The target is the flagellar protein FlgN from a Deltaproteobacteria bacterium. Its binding site is a largely helical surface, with hydrophobic side chains interspersed among polar and charged ones.

Target sequence: MNINNAAYRLISLMEQEVQCYRELLMYLNEEARQLKSFSASELMLSGQKKEIVLRKLKDTREKSVEAFNELAAALNVNLEPLAISDLVKYLPSDTGLSLKLLKNQLNYYHQEVMNRMNLNAGFINECLDCWNSIMNVLHPEYLINYDKHRTVKVRSFTSKGISVNREI

Starting binder, a minibinder of 75 residues: MTEAEKKKAEAEKKIAELQKEIKEDKEELKELKKKADDDGDDDLDKKVKALQLINLLIELLINELIIKIQISPIN

Co-folded model of the target and the binder:
């Protein structure tokens, strides 16, 4: 494989990853507005849109990792771990600069997506805390606890379905 | 297996458990919604609608957990 063709393939795939991140960030920003309006149908659609973009991003990242490894092989670079900066020095300066800029752009968007998700999760947790308080007033035996890595239990508040959540 | 890979696998297992619980809750809430409609019970209807919204918010948190563990920076 021609080294220039391998580098351009990697650049093209990384540009596609950037577009996936921009789409994901767009949907996360829309979700923030939809959370404020409590539009259940739009929020459900938001989840589906994010899932589709995530699948596309994963597929594109897998291809770009493959292209990166092929470029490294074509350049006869055998490092562990191997970073884009390790290959840039073996490429024409304009091609190397493009790869470096795309790497920085991808990591910028990754951070922006993480930041927006944390803000949205914070708002969702505030909504859950509010509803937890309302449900406790209506059904004192009923409890919702949330932790981002733990099971949140929602108990039925019908006369036959009320039960106490398990301890820690 | 690396420590990062162990944490990812553990998170994926917890996510699958949460997804199963949420799916079961959705089915229970559908049955309660039908009962509220059949009986004309406005109090139960309001409570079921609130629980359905809570369930949706939890699904969104699960979606965010999935995204966080599946995307990574590039080195």
């Amino acid at each position: 494989m021609n080294i220039n063709n391998a580098a351009y393939r990697l650049i093209s795939l990384m540009e596609q990853e950037v577009q996936c991140y921009r789409e994901l960030l767009m949907y996360l920003n829309e979700e923030a507005r939809q959370l404020k309006s409590f539009s259940a149908s739009e929020l459900m659609l938001s989840g589906q849109k994010k899932e589709i973009v995530l699948r596309k991003l994963k597929d594109t990242r897998e291809k770009s990792v493959e292209a990166f490894n092929e470029l490294a092989a074509a350049l006869n670079v055998n490092l562990e771990p191997l970073a884009i900066s390790d290959l840039v020095k073996y490429l024409p300066s304009d091609t190397g600069l493009s790869l470096k800029l795309l790497k920085n752009q991808l990591n910028y968007y990754h951070q922006e997506v993480m930041n927006r998700m944390n803000l949205n999760a914070g708002f969702i947790n505030e909504c859950l805390d509010c509803w937890n308080s309302i449900m406790n007033v209506l059904h004192p035996e009923y409890l919702i606890n949330y932790d981002k890595h733990r099971t949140v239990k929602v108990r039925s508040f019908t006369s036959k379905g009320i039960s106490v959540n398990r301890e820690i | 297996m690396t420590e990062a890979e162990k944490k990812k696998a553990e998170a994926e297992k917890k996510i699958a458990e949460l997804q199963k619980e949420i799916k079961e809750d959705k089915e229970e809430l559908k049955e309660l919604k039908k009962k509220a409609d059949d009986d004309g019970d406005d109090d139960l209807d309001k409570k079921v609608k609130a629980l359905q919204l809570i369930n949706l918010l939890i699904e969104l948190l699960i979606n965010e957990l999935i995204i966080k563990i599946q995307i990574s920076p590039i080195n």

The binder lays its second helix and C-terminal tail along this site. All structures and binding effects here come from computation, and none has been measured. Each design mutates the binder and is compared with the baseline, the best design so far. Mutations carry forward only when their design becomes the baseline.

The first design changes lysine 68 to methionine, and computed binding goes down. Near the end of the second helix, the lysine lies against the target's Met114 and Met117 and hydrogen bonds to Asn118. Methionine keeps those neighbours and reaches Asn165, but lacks the amino group that makes the bond, a likely cost.

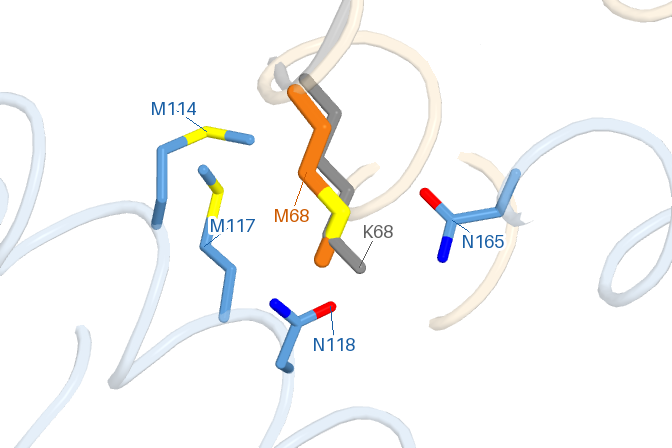
Lysine 68 to methionine near target Met114, Met117 and Asn118, with the old side chain gray, the new one orange and target residues blue. Here and below, any dashes link polar atoms that lie close in one sampled model; the text follows the consensus of the predictions, so the two can differ.

With asparagine 63 to phenylalanine and serine 72 to proline, the design is predicted to bind worse. Asparagine only grazes the target's Gly47, while the ring rests on Gly47 and Glu51. In the tail, proline keeps the backbone hydrogen bond to target Arg61. Elsewhere, binder Ile58 leaves target Leu128, and neither mutation can be singled out.

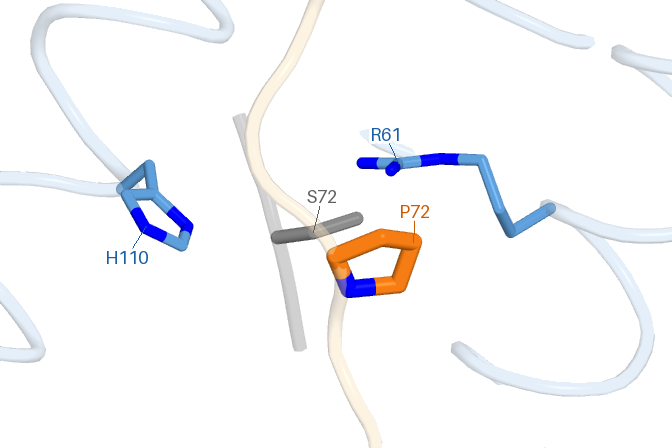
Serine 72 to proline beside target Arg61 and His110.

Changing leucine 32 to asparagine lowers computed binding. Neither side chain at this first-helix position holds a contact with FlgN, yet the binder shifts. Asparagine is polar and favors helices less than leucine does, so the effect may act through the binder's own fold.

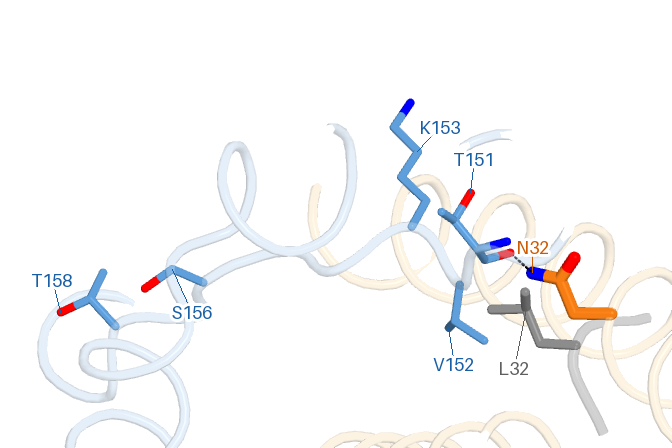
Leucine 32 to asparagine near target Thr151, Val152 and Lys153.

Next is aspartate 25 to lysine, and computed binding goes up. Aspartate, on the first helix, has no lasting target contact, and lysine only brushes FlgN's Asn132. The binder resettles, however, gaining hydrogen bonds from its Lys47 to the target's Leu138 backbone and from its Asn63 to target Lys50. Binder Glu64 also forms a salt bridge with Lys50. The benefit seems indirect, and this design becomes the baseline.

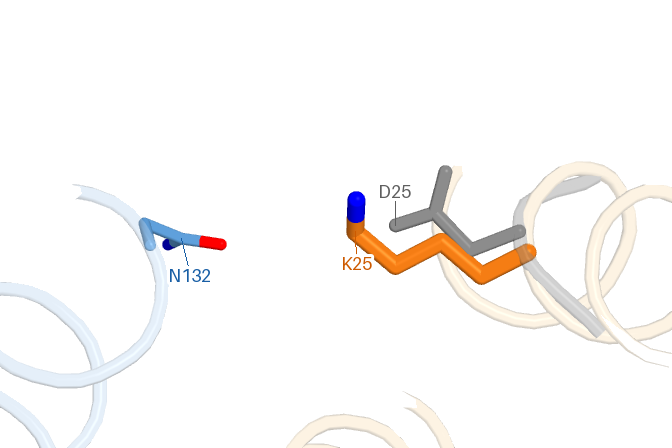
Aspartate 25 to lysine near target Asn132, with the old binder overlaid on the new pose.

A design pairing lysine 47 to glutamine with leucine 56 to phenylalanine is predicted to bind better. Early in the second helix, glutamine keeps the hydrogen bond to the target's Leu138 backbone and trades contact with His139 for Met135. Phenylalanine covers target Leu43 as well as the Ala40 and Met44 that leucine reaches, plausibly filling this hydrophobic patch more fully. The credit cannot be divided, and both mutations join Lys25 in the baseline.

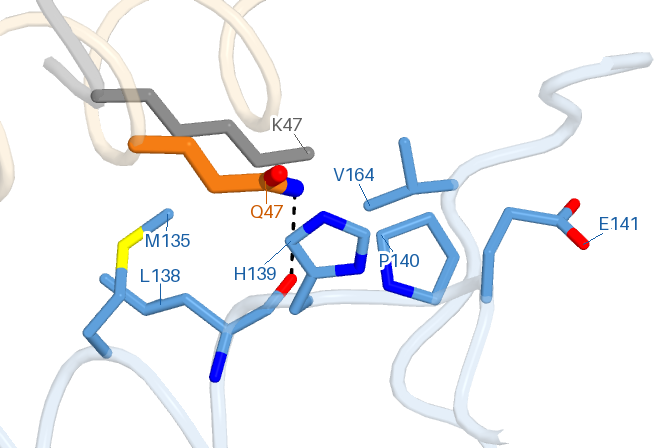
Lysine 47 to glutamine beside target Met135, Leu138 and His139.

Computed binding goes down with glutamate 64 to tyrosine and isoleucine 71 to leucine. Tyrosine replaces a negative charge close to the target's Glu31 and hydrogen bonds to Glu31 and Asn120, but gives up the Lys50 salt bridge. In the tail, leucine turns from target His110 toward Tyr21, Leu54 and Leu57. The binder moves and its Gln47 loses hold, which may outweigh the local gains.

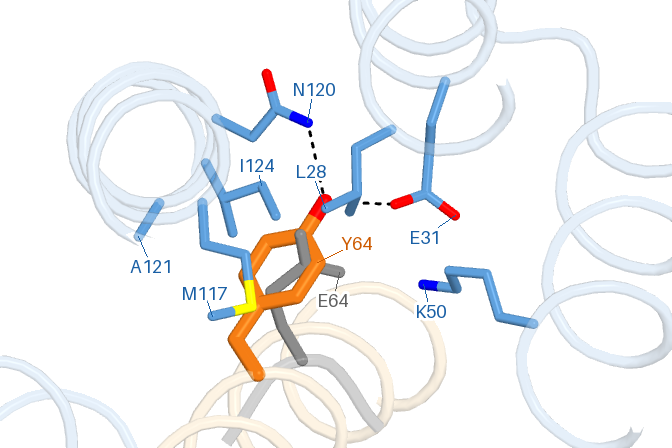
Glutamate 64 to tyrosine among target Glu31, Lys50, Met117 and Asn120.

Aspartate 41 to glutamine, together with isoleucine 74 to glutamate, gives worse predicted binding. Loop position 41 stays off the target either way. Ile74 nestles against FlgN's Ile84, Lys103 and Leu106, with a backbone hydrogen bond to Asn107. Glutamate keeps none of this, and the binder adopts a different pose, suggesting that a carboxylate suits this largely nonpolar spot poorly.

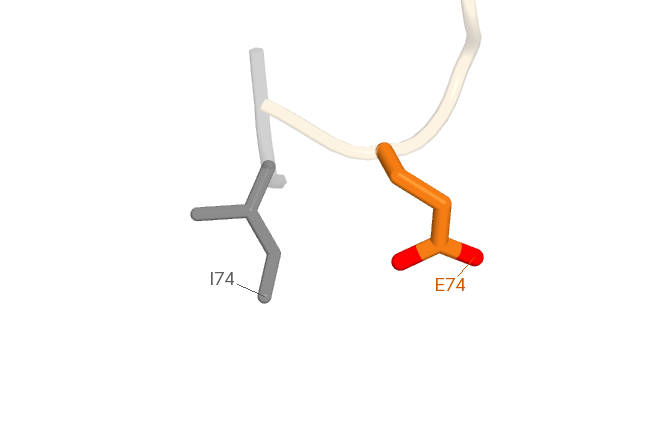
Isoleucine 74 to glutamate, with the old binder overlaid on the new pose.

Isoleucine 58 to leucine leaves computed binding about the same. Both side chains meet the target's Leu128 from the middle of the second helix, so equal hydrophobic bulk appears sufficient despite different branching. The baseline keeps isoleucine.

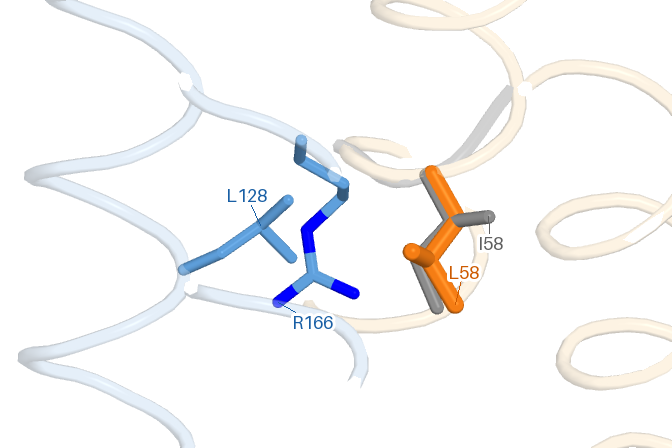
Isoleucine 58 to leucine beside target Leu128 and Arg166.

The design with lysine 25 to glutamine and aspartate 39 to glutamine is predicted to bind worse. Gln25 touches the target's Phe157 instead of skimming Asn132, and binder Ile54 also loses Asn132. Position 39, in the first helix, remains clear of FlgN. A preference for lysine at 25 would fit the earlier gain, though the second mutation clouds this reading.

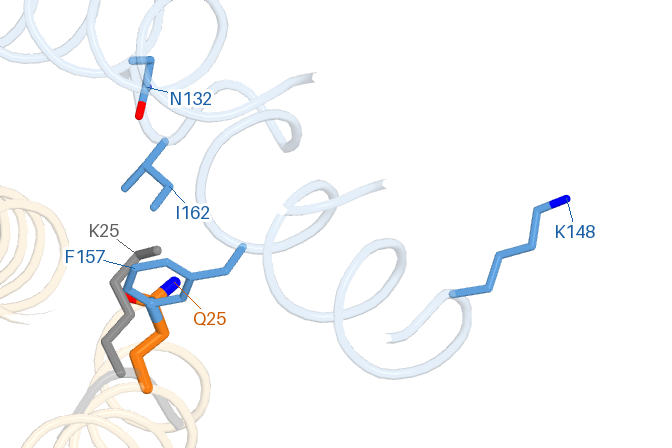
Lysine 25 to glutamine near target Asn132 and Phe157.

For lysine 35 to isoleucine plus isoleucine 71 to phenylalanine, computed binding falls. First-helix position 35 engages the target in neither form. Phe71 loses the isoleucine's contacts with FlgN's His110 and Met114, and neighbouring binder Ser72 loses its backbone hydrogen bonds to target Tyr21 and Arg61. The ring may fit poorly where the tail begins.

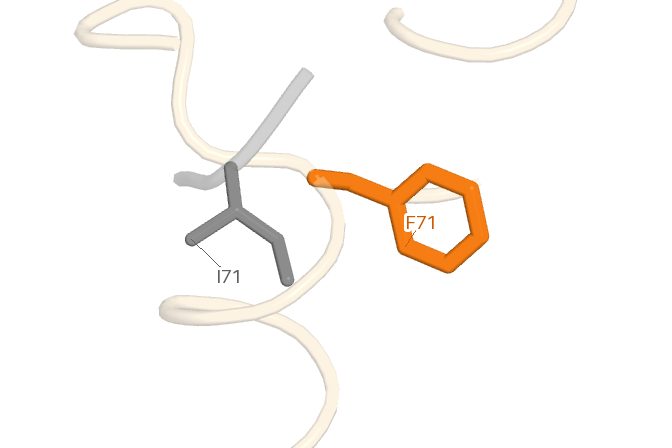
Isoleucine 71 to phenylalanine, with the old binder overlaid on the new pose.

Combining glutamate 28 to leucine with isoleucine 74 to glutamine sends computed binding sharply down. Leu28 gives the first helix new contacts with the target's Met135 and Tyr142 as the binder shifts. Gln74 touches target Arg61 and Leu106 but loses Ile84, Lys103 and the bond to Asn107. As with glutamate, a polar side chain seems a poor substitute here, although neither was tested alone.

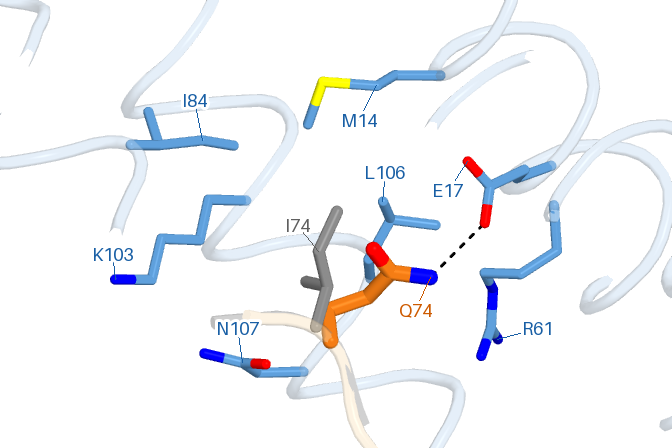
Isoleucine 74 to glutamine among target Arg61, Ile84, Leu106 and Asn107.

Isoleucine 58 to alanine is predicted to bind far worse. The lone methyl group scarcely reaches the target's Leu128, the binder slips, and its Gln47 lets go of target Leu138. Since leucine is tolerated here, the position probably needs enough hydrophobic volume to seat the helix.

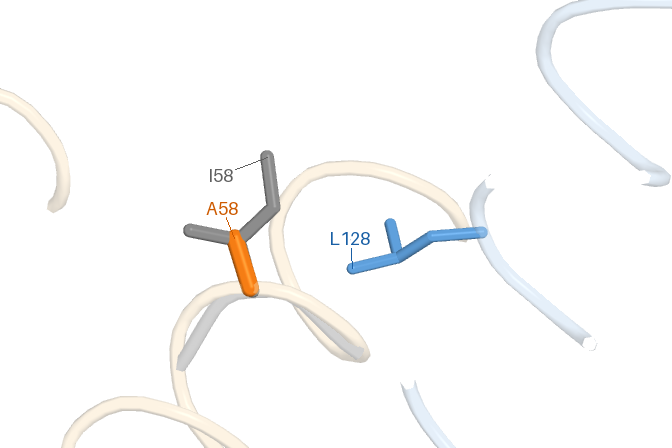
Isoleucine 58 to alanine beside target Leu128.

With leucine 57 to histidine and leucine 60 to valine, computed binding goes down. Histidine hydrogen bonds to the target's Leu35 backbone and keeps Ile124 and Cys127, but loses Leu128. Valine leaves target Leu43 for Leu35 and Ile124. A polar ring and a shorter side chain could each disturb the hydrophobic centre of the interface.

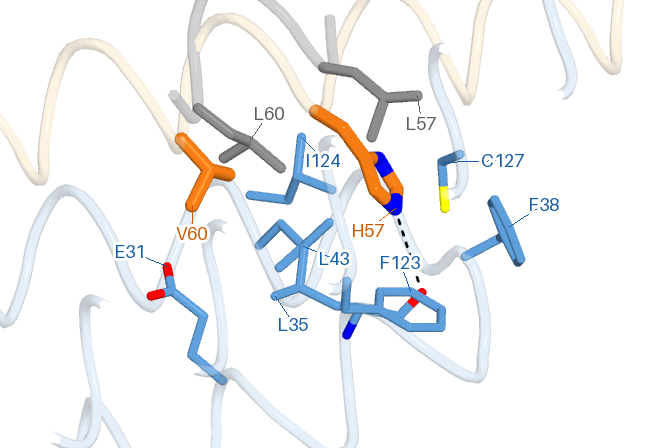
Leucine 57 to histidine and leucine 60 to valine near target Leu35, Leu43, Ile124 and Cys127.

Mutating isoleucine 54 to histidine makes predicted binding worse. Isoleucine spans the target's Trp131, Asn132 and Met135, whereas histidine lies against Leu128 and Trp131. Two turns away, binder Gln47 loses Met135 and Leu138. The flat, polar ring probably fits this patch less well than an aliphatic side chain.

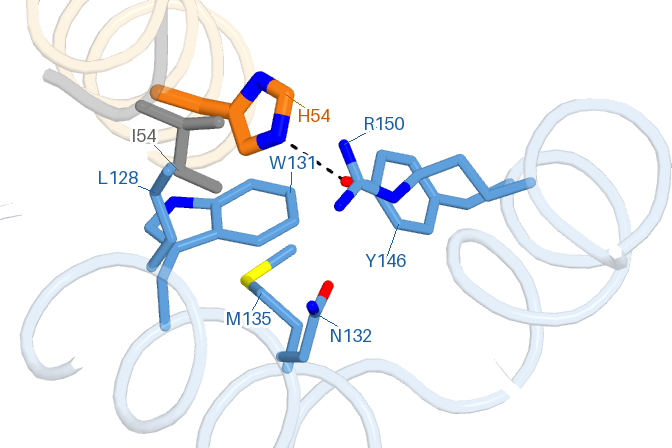
Isoleucine 54 to histidine among target Leu128, Trp131, Asn132 and Met135.

After proline 73 to tryptophan, computed binding is essentially unchanged. Proline rests on the target's His110, while tryptophan finds no stable partner. Binder Ser72 loses its backbone hydrogen bonds, but binder Leu60 and Leu61 gain target Ile124, perhaps in compensation. Proline stays in the baseline.

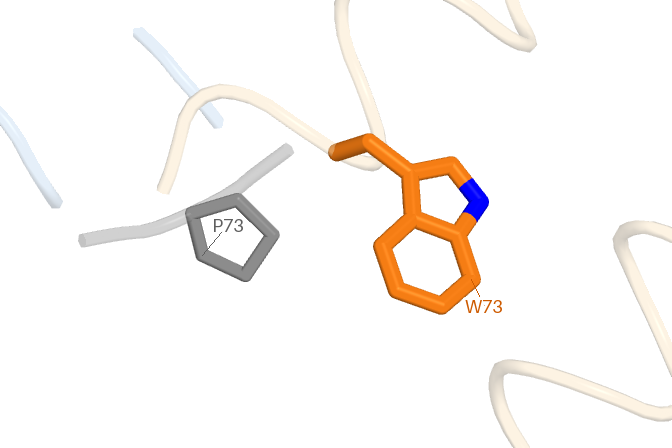
Proline 73 to tryptophan, with the old binder overlaid on the new pose.

Leucine 60 to isoleucine brings a large drop in computed binding. Isoleucine keeps the target's Leu43 and adds Ile124, so its own contacts do not explain the loss. The binder shifts, with its Gln47 leaving target Leu138 and its Leu53 leaving Trp131. Branching next to the backbone, which valine shares, may alter how the helix sits.

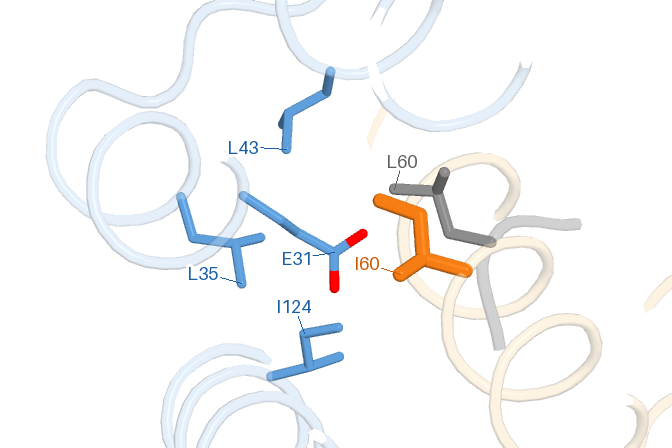
Leucine 60 to isoleucine near target Leu43 and Ile124.

Lysine 46 to alanine with phenylalanine 56 to tyrosine is predicted to bind worse. Near the start of the second helix, alanine nearly loses the contact that lysine makes with the target's Leu138. Tyrosine keeps target Ala40 and Met44 but not Leu43, perhaps because its hydroxyl is ill suited to the nonpolar patch. Either loss could be responsible.

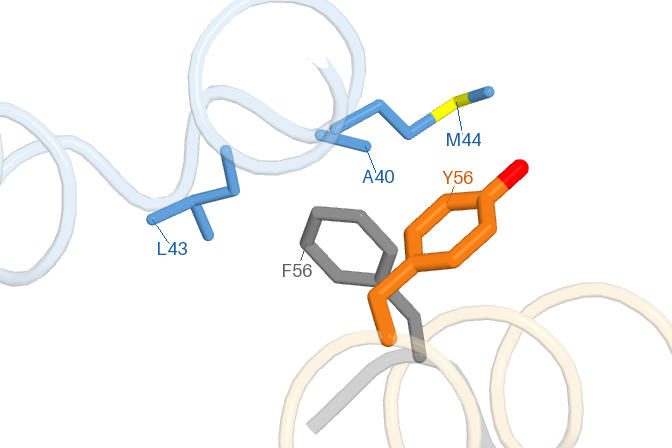
Phenylalanine 56 to tyrosine beside target Ala40, Leu43 and Met44.

Computed binding declines with leucine 60 to tyrosine and glutamate 64 to methionine. Tyr60 adds hydrogen bonds to the target's Glu31, Lys50 and Leu43 backbone. Met64 lies against target Met117, Asn120 and Ala121 but cannot form the Lys50 salt bridge. Both replacements of Glu64 lose that bridge, which hints at its value, though each comes with another mutation.

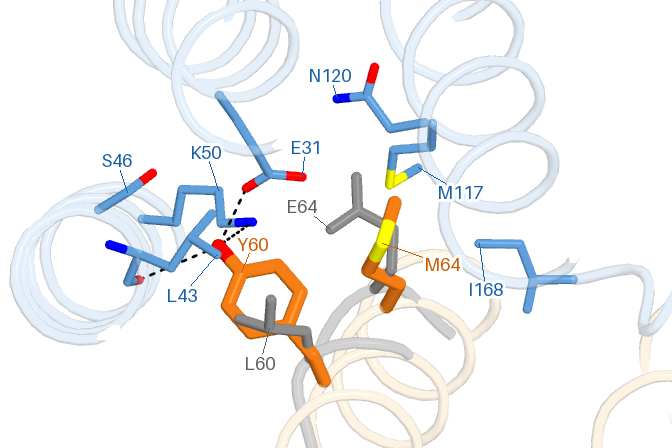
Leucine 60 to tyrosine and glutamate 64 to methionine near target Glu31, Leu43, Lys50 and Met117.

The best design overall carries aspartate 25 to lysine, lysine 47 to glutamine and leucine 56 to phenylalanine. It is predicted to bind far better than the starting binder, with a confidently modelled interface.

Final sequence: MTEAEKKKAEAEKKIAELQKEIKEKKEELKELKKKADDDGDDDLDKQVKALQLINFLIELLINELIIKIQISPIN

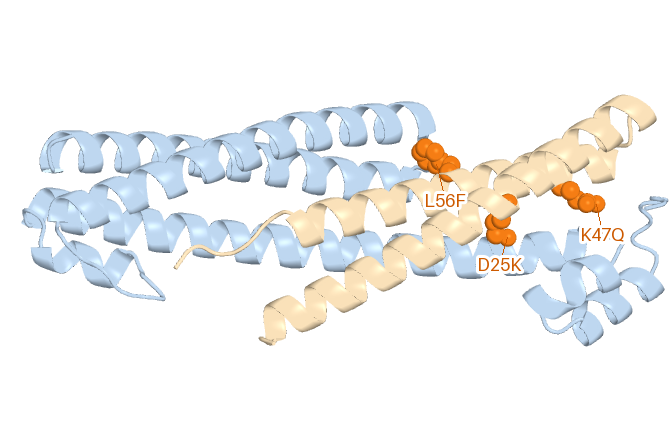
The final complex, with FlgN pale blue, the binder pale orange and the mutated side chains as orange spheres.

Against FlgN, the predictions favor a helix with a well-fitted hydrophobic face. On the binder, that means Ile54 against target Trp131 and Met135, isoleucine or leucine at 58 against Leu128, and leucine specifically at 60 against Leu43. Designs with several mutations also support Phe56, Leu57, and isoleucine at tail positions 71 and 74.

Around this core, they favor Lys25 on the first helix and polar side chains with defined partners: binder Gln47 with the target's Leu138 backbone, Glu64 with Lys50, and Lys68 with Asn118. They weigh against shrinking position 58, placing polar residues at 32, 54 or 74, and adding local contacts at the cost of displacing the helix.